Biochemist: The target is a glutathione peroxidase from Erythrobacter, possibly one domain of it: MSDEKSNDVPPDHLSVNPRSPAFDAEVLQRGVGIRFKDRVRTDIEEYSISEGWVRVQAGKTVDRKGQPLTIKLTGPVEAWYEDLGDNPPVAKKE

The starting nanobody, numbered sequentially along the chain, is: QVQLVETGGGLVQPGGSLRLSCTASGFSSMSNRMTWYRQAPGKQRELVAVINLFSGRTNYTDSVRGRFTISRDNTKNMVYLQMNSLKPEDTAVYYCNVRGDDSWGQGTQVTVSS

In silico complex, binder last:
Amino acid sequence: MSDEKSNDVPPDHLSVNPRSPAFDAEVLQRGVGIRFKDRVRTDIEEYSISEGWVRVQAGKTVDRKGQPLTIKLTGPVEAWYEDLGDNPPVAKKE
Amino acid sequence: QVQLVETGGGLVQPGGSLRLSCTASGFSSMSNRMTWYRQAPGKQRELVAVINLFSGRTNYTDSVRGRFTISRDNTKNMVYLQMNSLKPEDTAVYYCNVRGDDSWGQGTQVTVSS
């Protein structure tokens, strides 16, 4: 194993929704940068790198508990931690 | 989608001050960094300042360090850039952005001229 910094990447599946099993507050505190279909996006609410999708807010629509509804978009996903400076390790599907 | 509105620009003499404001909406809490960029005529857009919305940690490009201060008001989804001791080389259109997003506002013009 090389040093931990070379493997310091966000999880495969992450959600900002506290009710999701993919929610992880410590990961979210670090900040997660996301590239979807070769463009950096800052509106991603949930992603799966291995399955190749993201969820984004569907306008102003909310669910029964007042949280924004999301729509699923399929495509390549890459993610990295924003607290590692320039050139962080990138999680992506090989 | 991310929407960005910049305000507070204007014409000011060297040594003067301005406070820029940025209202941002539509970004998720995964992307918790807000930035100010600027673009002078004929030059590429350059990073000026960044703030982490969770930690409050800030950073600045060397040419503005000590003169500019980035800050936030999370209750109003607002980020500010306080610009003191302005110089003619600070003349540019200033943009706020969630770091790396391709969405840009119209920007706000800052002109420092005697």
């Amino acid at each position: 194993m090389s040093d931990e910094k070379s493997n310091d990447v966000p999880p495969d599946h992450l959600s900002v929704n506290p009710r999701s099993p993919a929610f992880d507050a410590e990961v979210l505190q670090r900040g997660v940068g996301i590239r979807f279909k070769d463009r950096v996006r800052t509106d991603i609410e949930e992603y799966s790198i291995s399955e190749g999708w993201v969820r984004v807010q569907a306008g102003k629509t909310v669910d029964r508990k007042g949280q924004p509804l999301t729509i699923k978009l399929t495509g390549p996903v890459e993610a990295w931690y924003e607290d590692l400076g320039d050139n962080p390790p990138v999680a992506k599907k090989e | 989608q991310v929407q960005l509105v910049e305000t507070g620009g204007g014409l000011v003499q060297p040594g003067g001050s301005l406070r820029l404001s940025c209202t941002a909406s539509g970004f998720s809490s995964m992307s918790n960094r807000m930035t100010w960029y600027r673009q002078a005529p004929g030059k590429q857009r350059e990073l000026v300042a960044v703030i982490n919305l969770f930690s409050g940690r800030t950073n600045y490009t060397d040419s503005v360090r000590g003169r500019f201060t980035i800050s936030r008001d999370n209750t109003k989804n607002m980020v500010y850039l306080q610009m003191n001791s302005l110089k003619p080389e600070d003349t540019a259109v200033y943009y706020c952005n969630v770091r790396g997003d391709d969405s840009w506002g119209q920007g706000t013009q800052v002109t420092v001229s005697s």

Where is the site?

Structural biologist: It spans the target's helical L28 to R30, strand residues including L14, V32, I34 and E45 to Y47, and loop residues including V16, R39 to I44 and E82. All structures and binding outcomes here are computed, not measured. The starting nanobody, our first parent sequence, has no reliable pose.

Biochemist: What does S29G+M30F in CDR1 do?

Structural biologist: It is predicted to be neutral. With or without this added flexibility and aromatic ring, the binder finds no convincing placement, so there are no contacts to compare. The parent sequence stays.

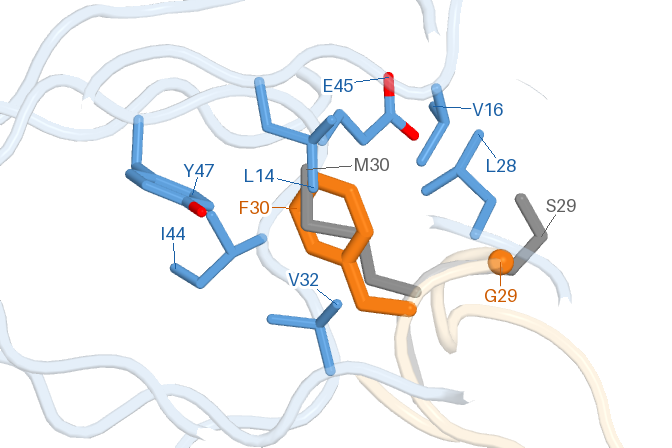
S29G+M30F near target V16, L28 and Y47, with old side chains gray, new ones orange and target residues blue. These views use one predicted model apiece and draw its polar contacts as dashes; the text goes by what most predictions agree on, which may be fewer bonds.

Biochemist: And S29P+F54S?

Structural biologist: This variant is expected to help, and becomes the parent sequence. A pose emerges, with binder P29 against target V16 and binder S54, in CDR2, grazing target Q29. Proline may stiffen CDR1 while offering a nonpolar surface, and serine may suit a polar neighbor better than phenylalanine does. Their contributions cannot be separated.

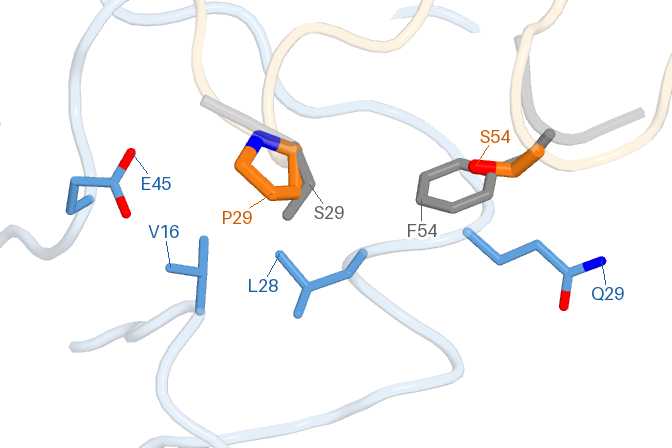
S29P+F54S with target V16, L28, Q29 and E45.

Biochemist: What about S31H+N32Y in CDR1?

Structural biologist: It is predicted to be strongly deleterious. Binder S31 rests on target T42, and binder N32 hydrogen-bonds to the backbone of target L28 and Q29. With the rings in their place, no dependable pose remains, perhaps because they are too bulky for such close polar contacts.

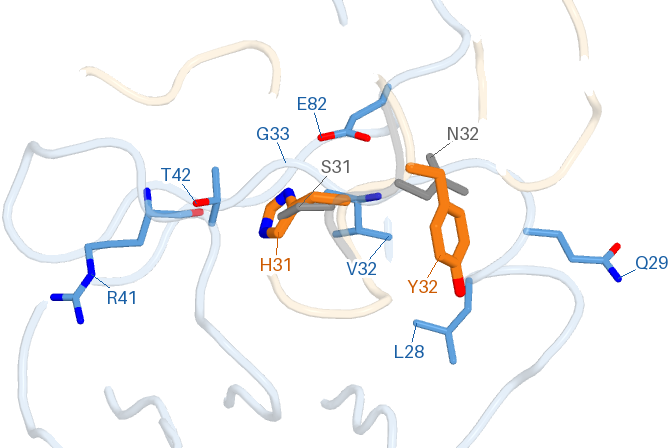
S31H+N32Y with target L28, Q29 and T42.

Biochemist: How does P29M+R33H, in the same loop, fare?

Structural biologist: The pair is predicted to be beneficial and is carried forward. Binder M29 keeps proline's packing on target V16. Binder R33 packs on target E82 and bonds to its backbone, whereas H33 packs there and bonds to the side chain. Binder R99 picks up a hydrogen bond to that backbone. Fuller engagement of the glutamate may explain the gain, though methionine could contribute too.

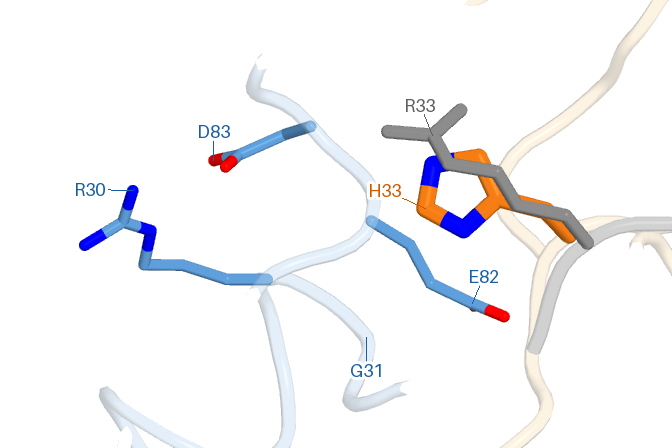
R33H with target R30, G31 and E82.

Biochemist: What happens with S55N in CDR2?

Structural biologist: It is expected to help, so it joins the parent sequence. Serine and asparagine both lie against target Q29, where a neutral amide is a reasonable partner. The new hydrogen bond appears elsewhere, between binder S28 and target E45. The effect may be indirect, as the local contacts do not explain it.

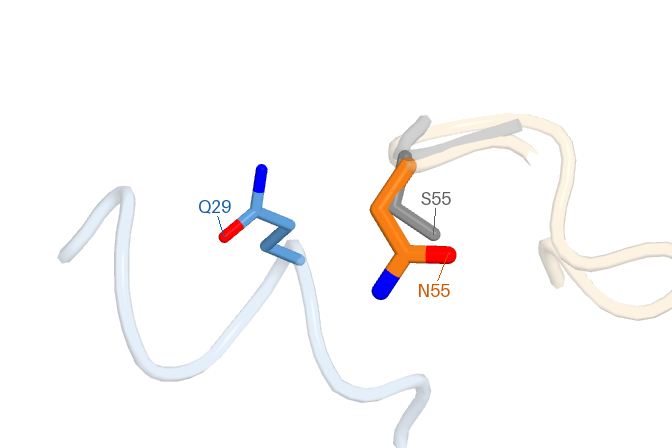
S55N beside target Q29.

Biochemist: And S28D+N32D in CDR1?

Structural biologist: That is expected to hurt badly. In the parent sequence, binder S28 pairs backbone to backbone with target T42, packs on D43 and I44, and hydrogen-bonds to E45 and the I44 backbone. The variant has no reliable pose. Aspartate at binder 28 would face acidic neighbors, and at 32 it cannot donate hydrogen bonds as asparagine can. Either could be responsible.

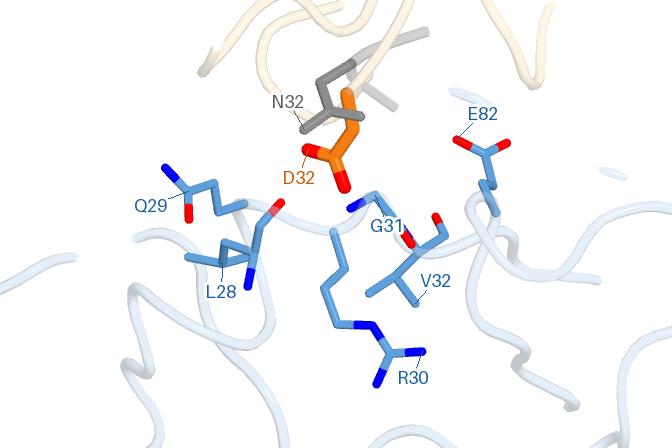
N32D laid onto the earlier design's pose, with target L28, Q29 and R30.

Biochemist: What about G26T+G100F, in CDR1 and CDR3?

Structural biologist: The variant is predicted to be highly deleterious. Binder G26 only brushes target D43 and Q57, and binder G100 brushes target V40 and T42. Now T26 packs on target D43 and bonds through its backbone to T42, while F100 reaches target W80, D86 and P88. Binder residues 31 to 33 gain bonds to target E82, but binder S31 loses target T42 and binder S28 loses its bond to target E45. The additions seem to cost CDR1 its original seating.

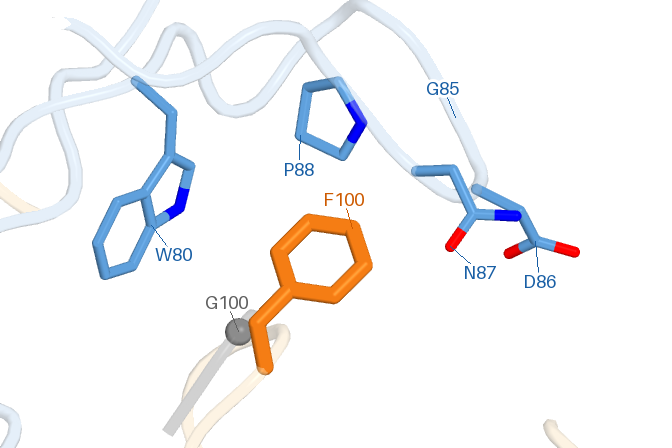
G100F with target W80, D86 and P88, the old binder laid onto the new pose.

Biochemist: How about N32S+N55E?

Structural biologist: These are expected to hurt severely, and the pose becomes uncertain. Serine at binder 32 may be too short to reach the backbone of target L28 and Q29, while glutamate puts a charge where neutral N55 packs on target Q29. Neither is tested alone.

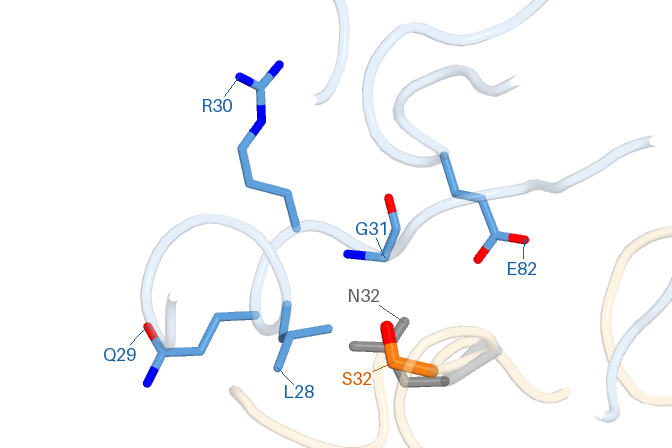
N32S with target L28, Q29 and R30.

Biochemist: What does D101R do in CDR3?

Structural biologist: The charge reversal is predicted to be strongly deleterious. Binder D101 packs on target T42 and hydrogen-bonds to it, but arginine merely skims target V40 and T42. Binder S28 also loses its packing on target I44 and its bond to E45, and binder M30 comes off target L28. A short hydrogen-bond acceptor here apparently helps hold CDR1 in place too.

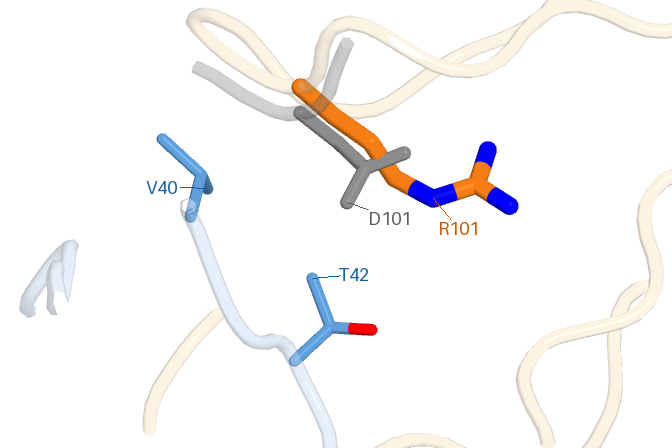
D101R with target V40 and T42, the old binder laid onto the new pose.

Biochemist: And S28I+N52S?

Structural biologist: Together they are expected to hurt greatly, leaving no trustworthy pose. Isoleucine puts a branched hydrocarbon into binder S28's polar network with target T42 to E45. In CDR2, binder N52 hydrogen-bonds to the backbone of target Q29, which serine may not reach.

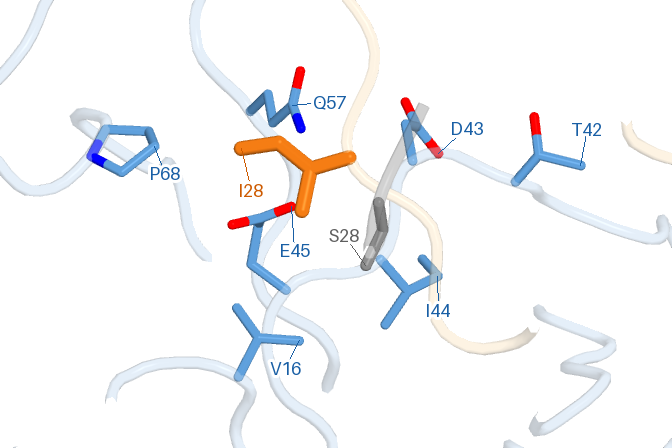
S28I laid onto the earlier design's pose, with target T42, D43, I44 and E45.

Biochemist: What about D102E in CDR3?

Structural biologist: It is predicted to make no real difference, and the parent sequence stays. Binder D102 forms a salt bridge with target R39, whereas the longer glutamate keeps no stable contact. That suggests the bridge contributes little.

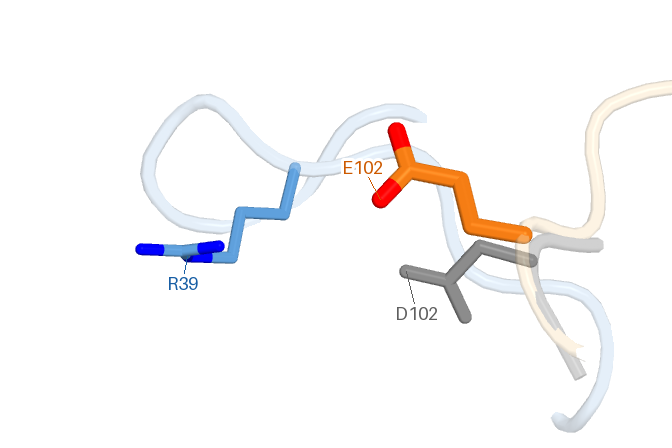
D102E beside target R39.

Biochemist: How does S28M+G100V fare?

Structural biologist: It is predicted to be very deleterious. No clear pose survives. Methionine lacks the hydroxyl that binder S28 offers target E45, and valine adds bulk and restricts the backbone where binder G100 passes target V40 and T42. The blame could lie with either.

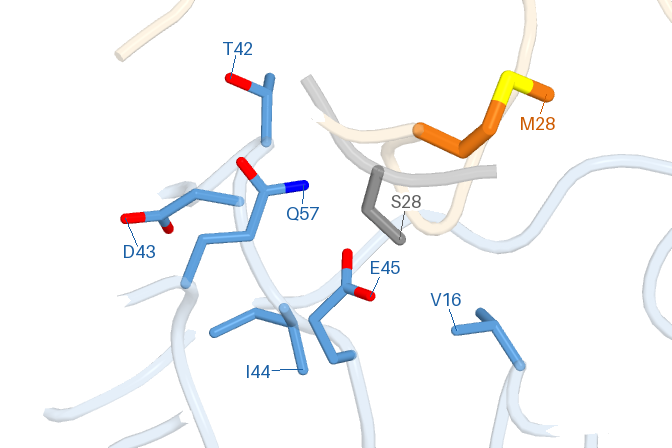
S28M laid onto the earlier design's pose, with target T42, I44 and E45.

Biochemist: And S28A+N52L?

Structural biologist: This pair is expected to hurt badly, again without a reliable pose. Sizes change little, but neither new side chain can hydrogen-bond, as binder S28 does with target E45 and binder N52 does with the target Q29 backbone. A matching shape alone seems insufficient at one or both positions.

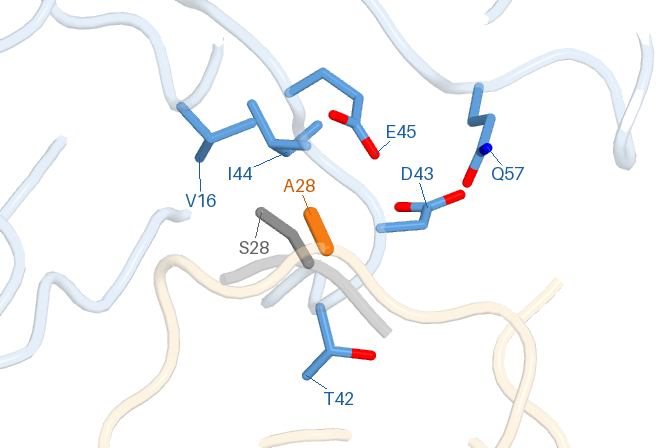
S28A with target T42, I44 and E45.

Biochemist: What happens with S54D?

Structural biologist: On its own it is predicted to be strongly deleterious. Binder S54 packs on target Q29, and with aspartate the complex has no settled pose. A carboxylate may be costly to shield from water there. Since the designs with F54 also lack a pose, small and uncharged looks the best fit.

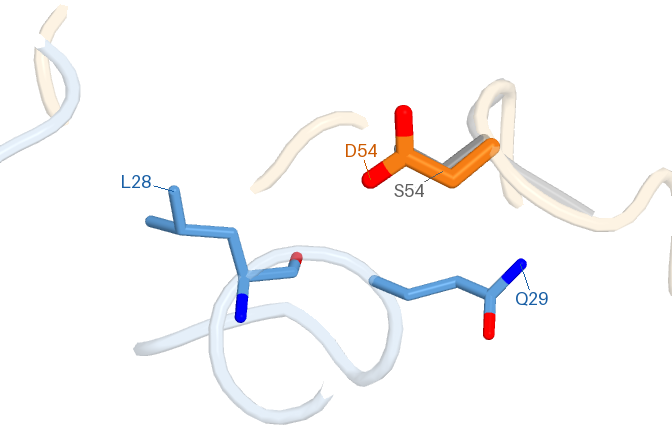
S54D laid onto the earlier design's pose, with target L28 and Q29.

Biochemist: And S28T?

Structural biologist: It is expected to hurt a great deal. The pose shifts, and binder T28 packs on target V16 instead of joining target T42 to E45. Binder M29 loses target V16, and binder M30 leaves target L28 for I44 and E46. Binder S31 trades its bond to the target T42 backbone for backbone pairing with target V32. Threonine keeps the hydroxyl, so its extra methyl probably does not fit the original arrangement.

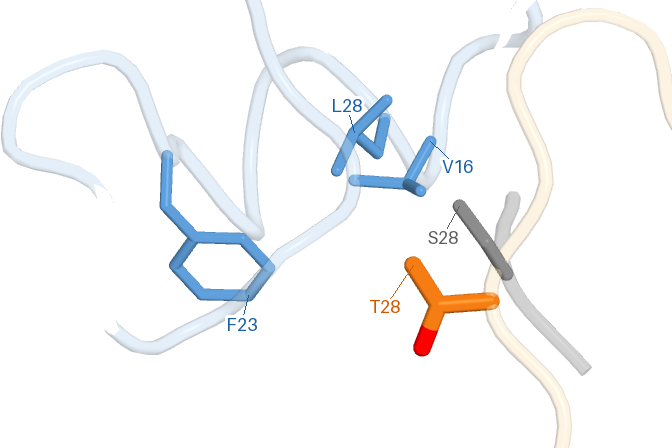
S28T with target V16, F23 and L28, the old binder laid onto the new pose.

Biochemist: What about N32W+G100N?

Structural biologist: The combination is predicted to be severely deleterious, with no credible pose. Tryptophan may be too large to replace binder N32 against the backbone of target L28 and Q29, and asparagine may crowd the spot binder G100 occupies beside target V40 and T42.

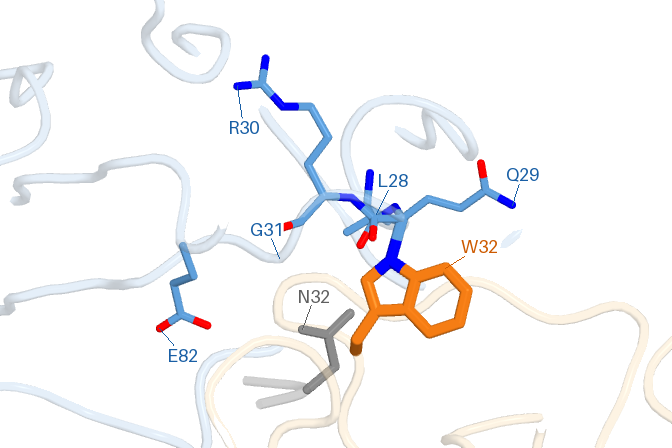
N32W with target L28, Q29 and R30.

Biochemist: What does G26F do?

Structural biologist: It is expected to hurt substantially. Where glycine hardly meets the target, binder F26 packs on target D43, Q57 and G59 and bonds through its backbone to T42. Binder Q1 gains a bond to target R41, and binder S31 and N32 to target E82. Yet binder S28 loses its packing on target I44 and its bond to E45, and binder S31 its bond to the target T42 backbone. As in the variant containing T26, a side chain here seems to pull CDR1 out of place.

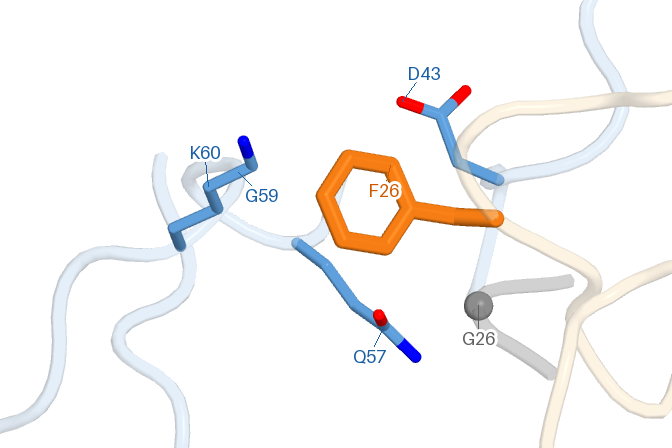
G26F with target D43, Q57 and G59.

Biochemist: Which design is best overall?

Structural biologist: The parent sequence carrying S29M+R33H+F54S+S55N. It is predicted to bind far better than the start, with a confidently modelled interface: QVQLVETGGGLVQPGGSLRLSCTASGFSMMSNHMTWYRQAPGKQRELVAVINLSNGRTNYTDSVRGRFTISRDNTKNMVYLQMNSLKPEDTAVYYCNVRGDDSWGQGTQVTVSS

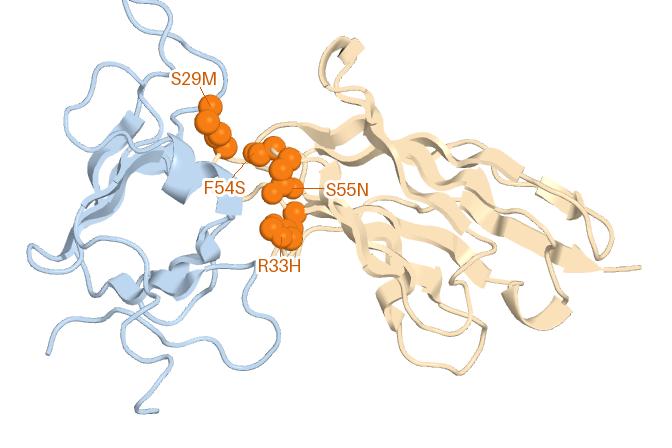
The final complex, target pale blue and binder pale orange, with side chains that differ from the start as orange spheres.

Biochemist: So what does this target want from a binder?

Structural biologist: The predictions favor a closely seated CDR1. Binder 28 wants serine, small and able to bond within target T42 to E45. Binder M29 covers target V16, while M30 lies among target L14, V16, L28, I34 and Y47 and pairs with the V32 backbone, so nonpolar side chains suit both. Binder F27 and S31 meet target T42, N32 bonds to the backbone of target L28 and Q29, and H33 engages target E82.

Around target Q29, they favor neutral polar residues: binder N52, S54 and N55. In CDR3, binder V98 and D101 hold target T42, with a short acceptor preferred at 101, while the salt bridge from binder D102 looks dispensable.

They disfavor bulk at binder 26, even threonine at 28, aspartate at 54 and arginine at 101. Keeping binder S31, N32, N52 and G100 looks prudent, although each is changed only in pairs. Above all, the predictions do not reward extra contacts that come at the expense of CDR1's hold on target T42 to E45.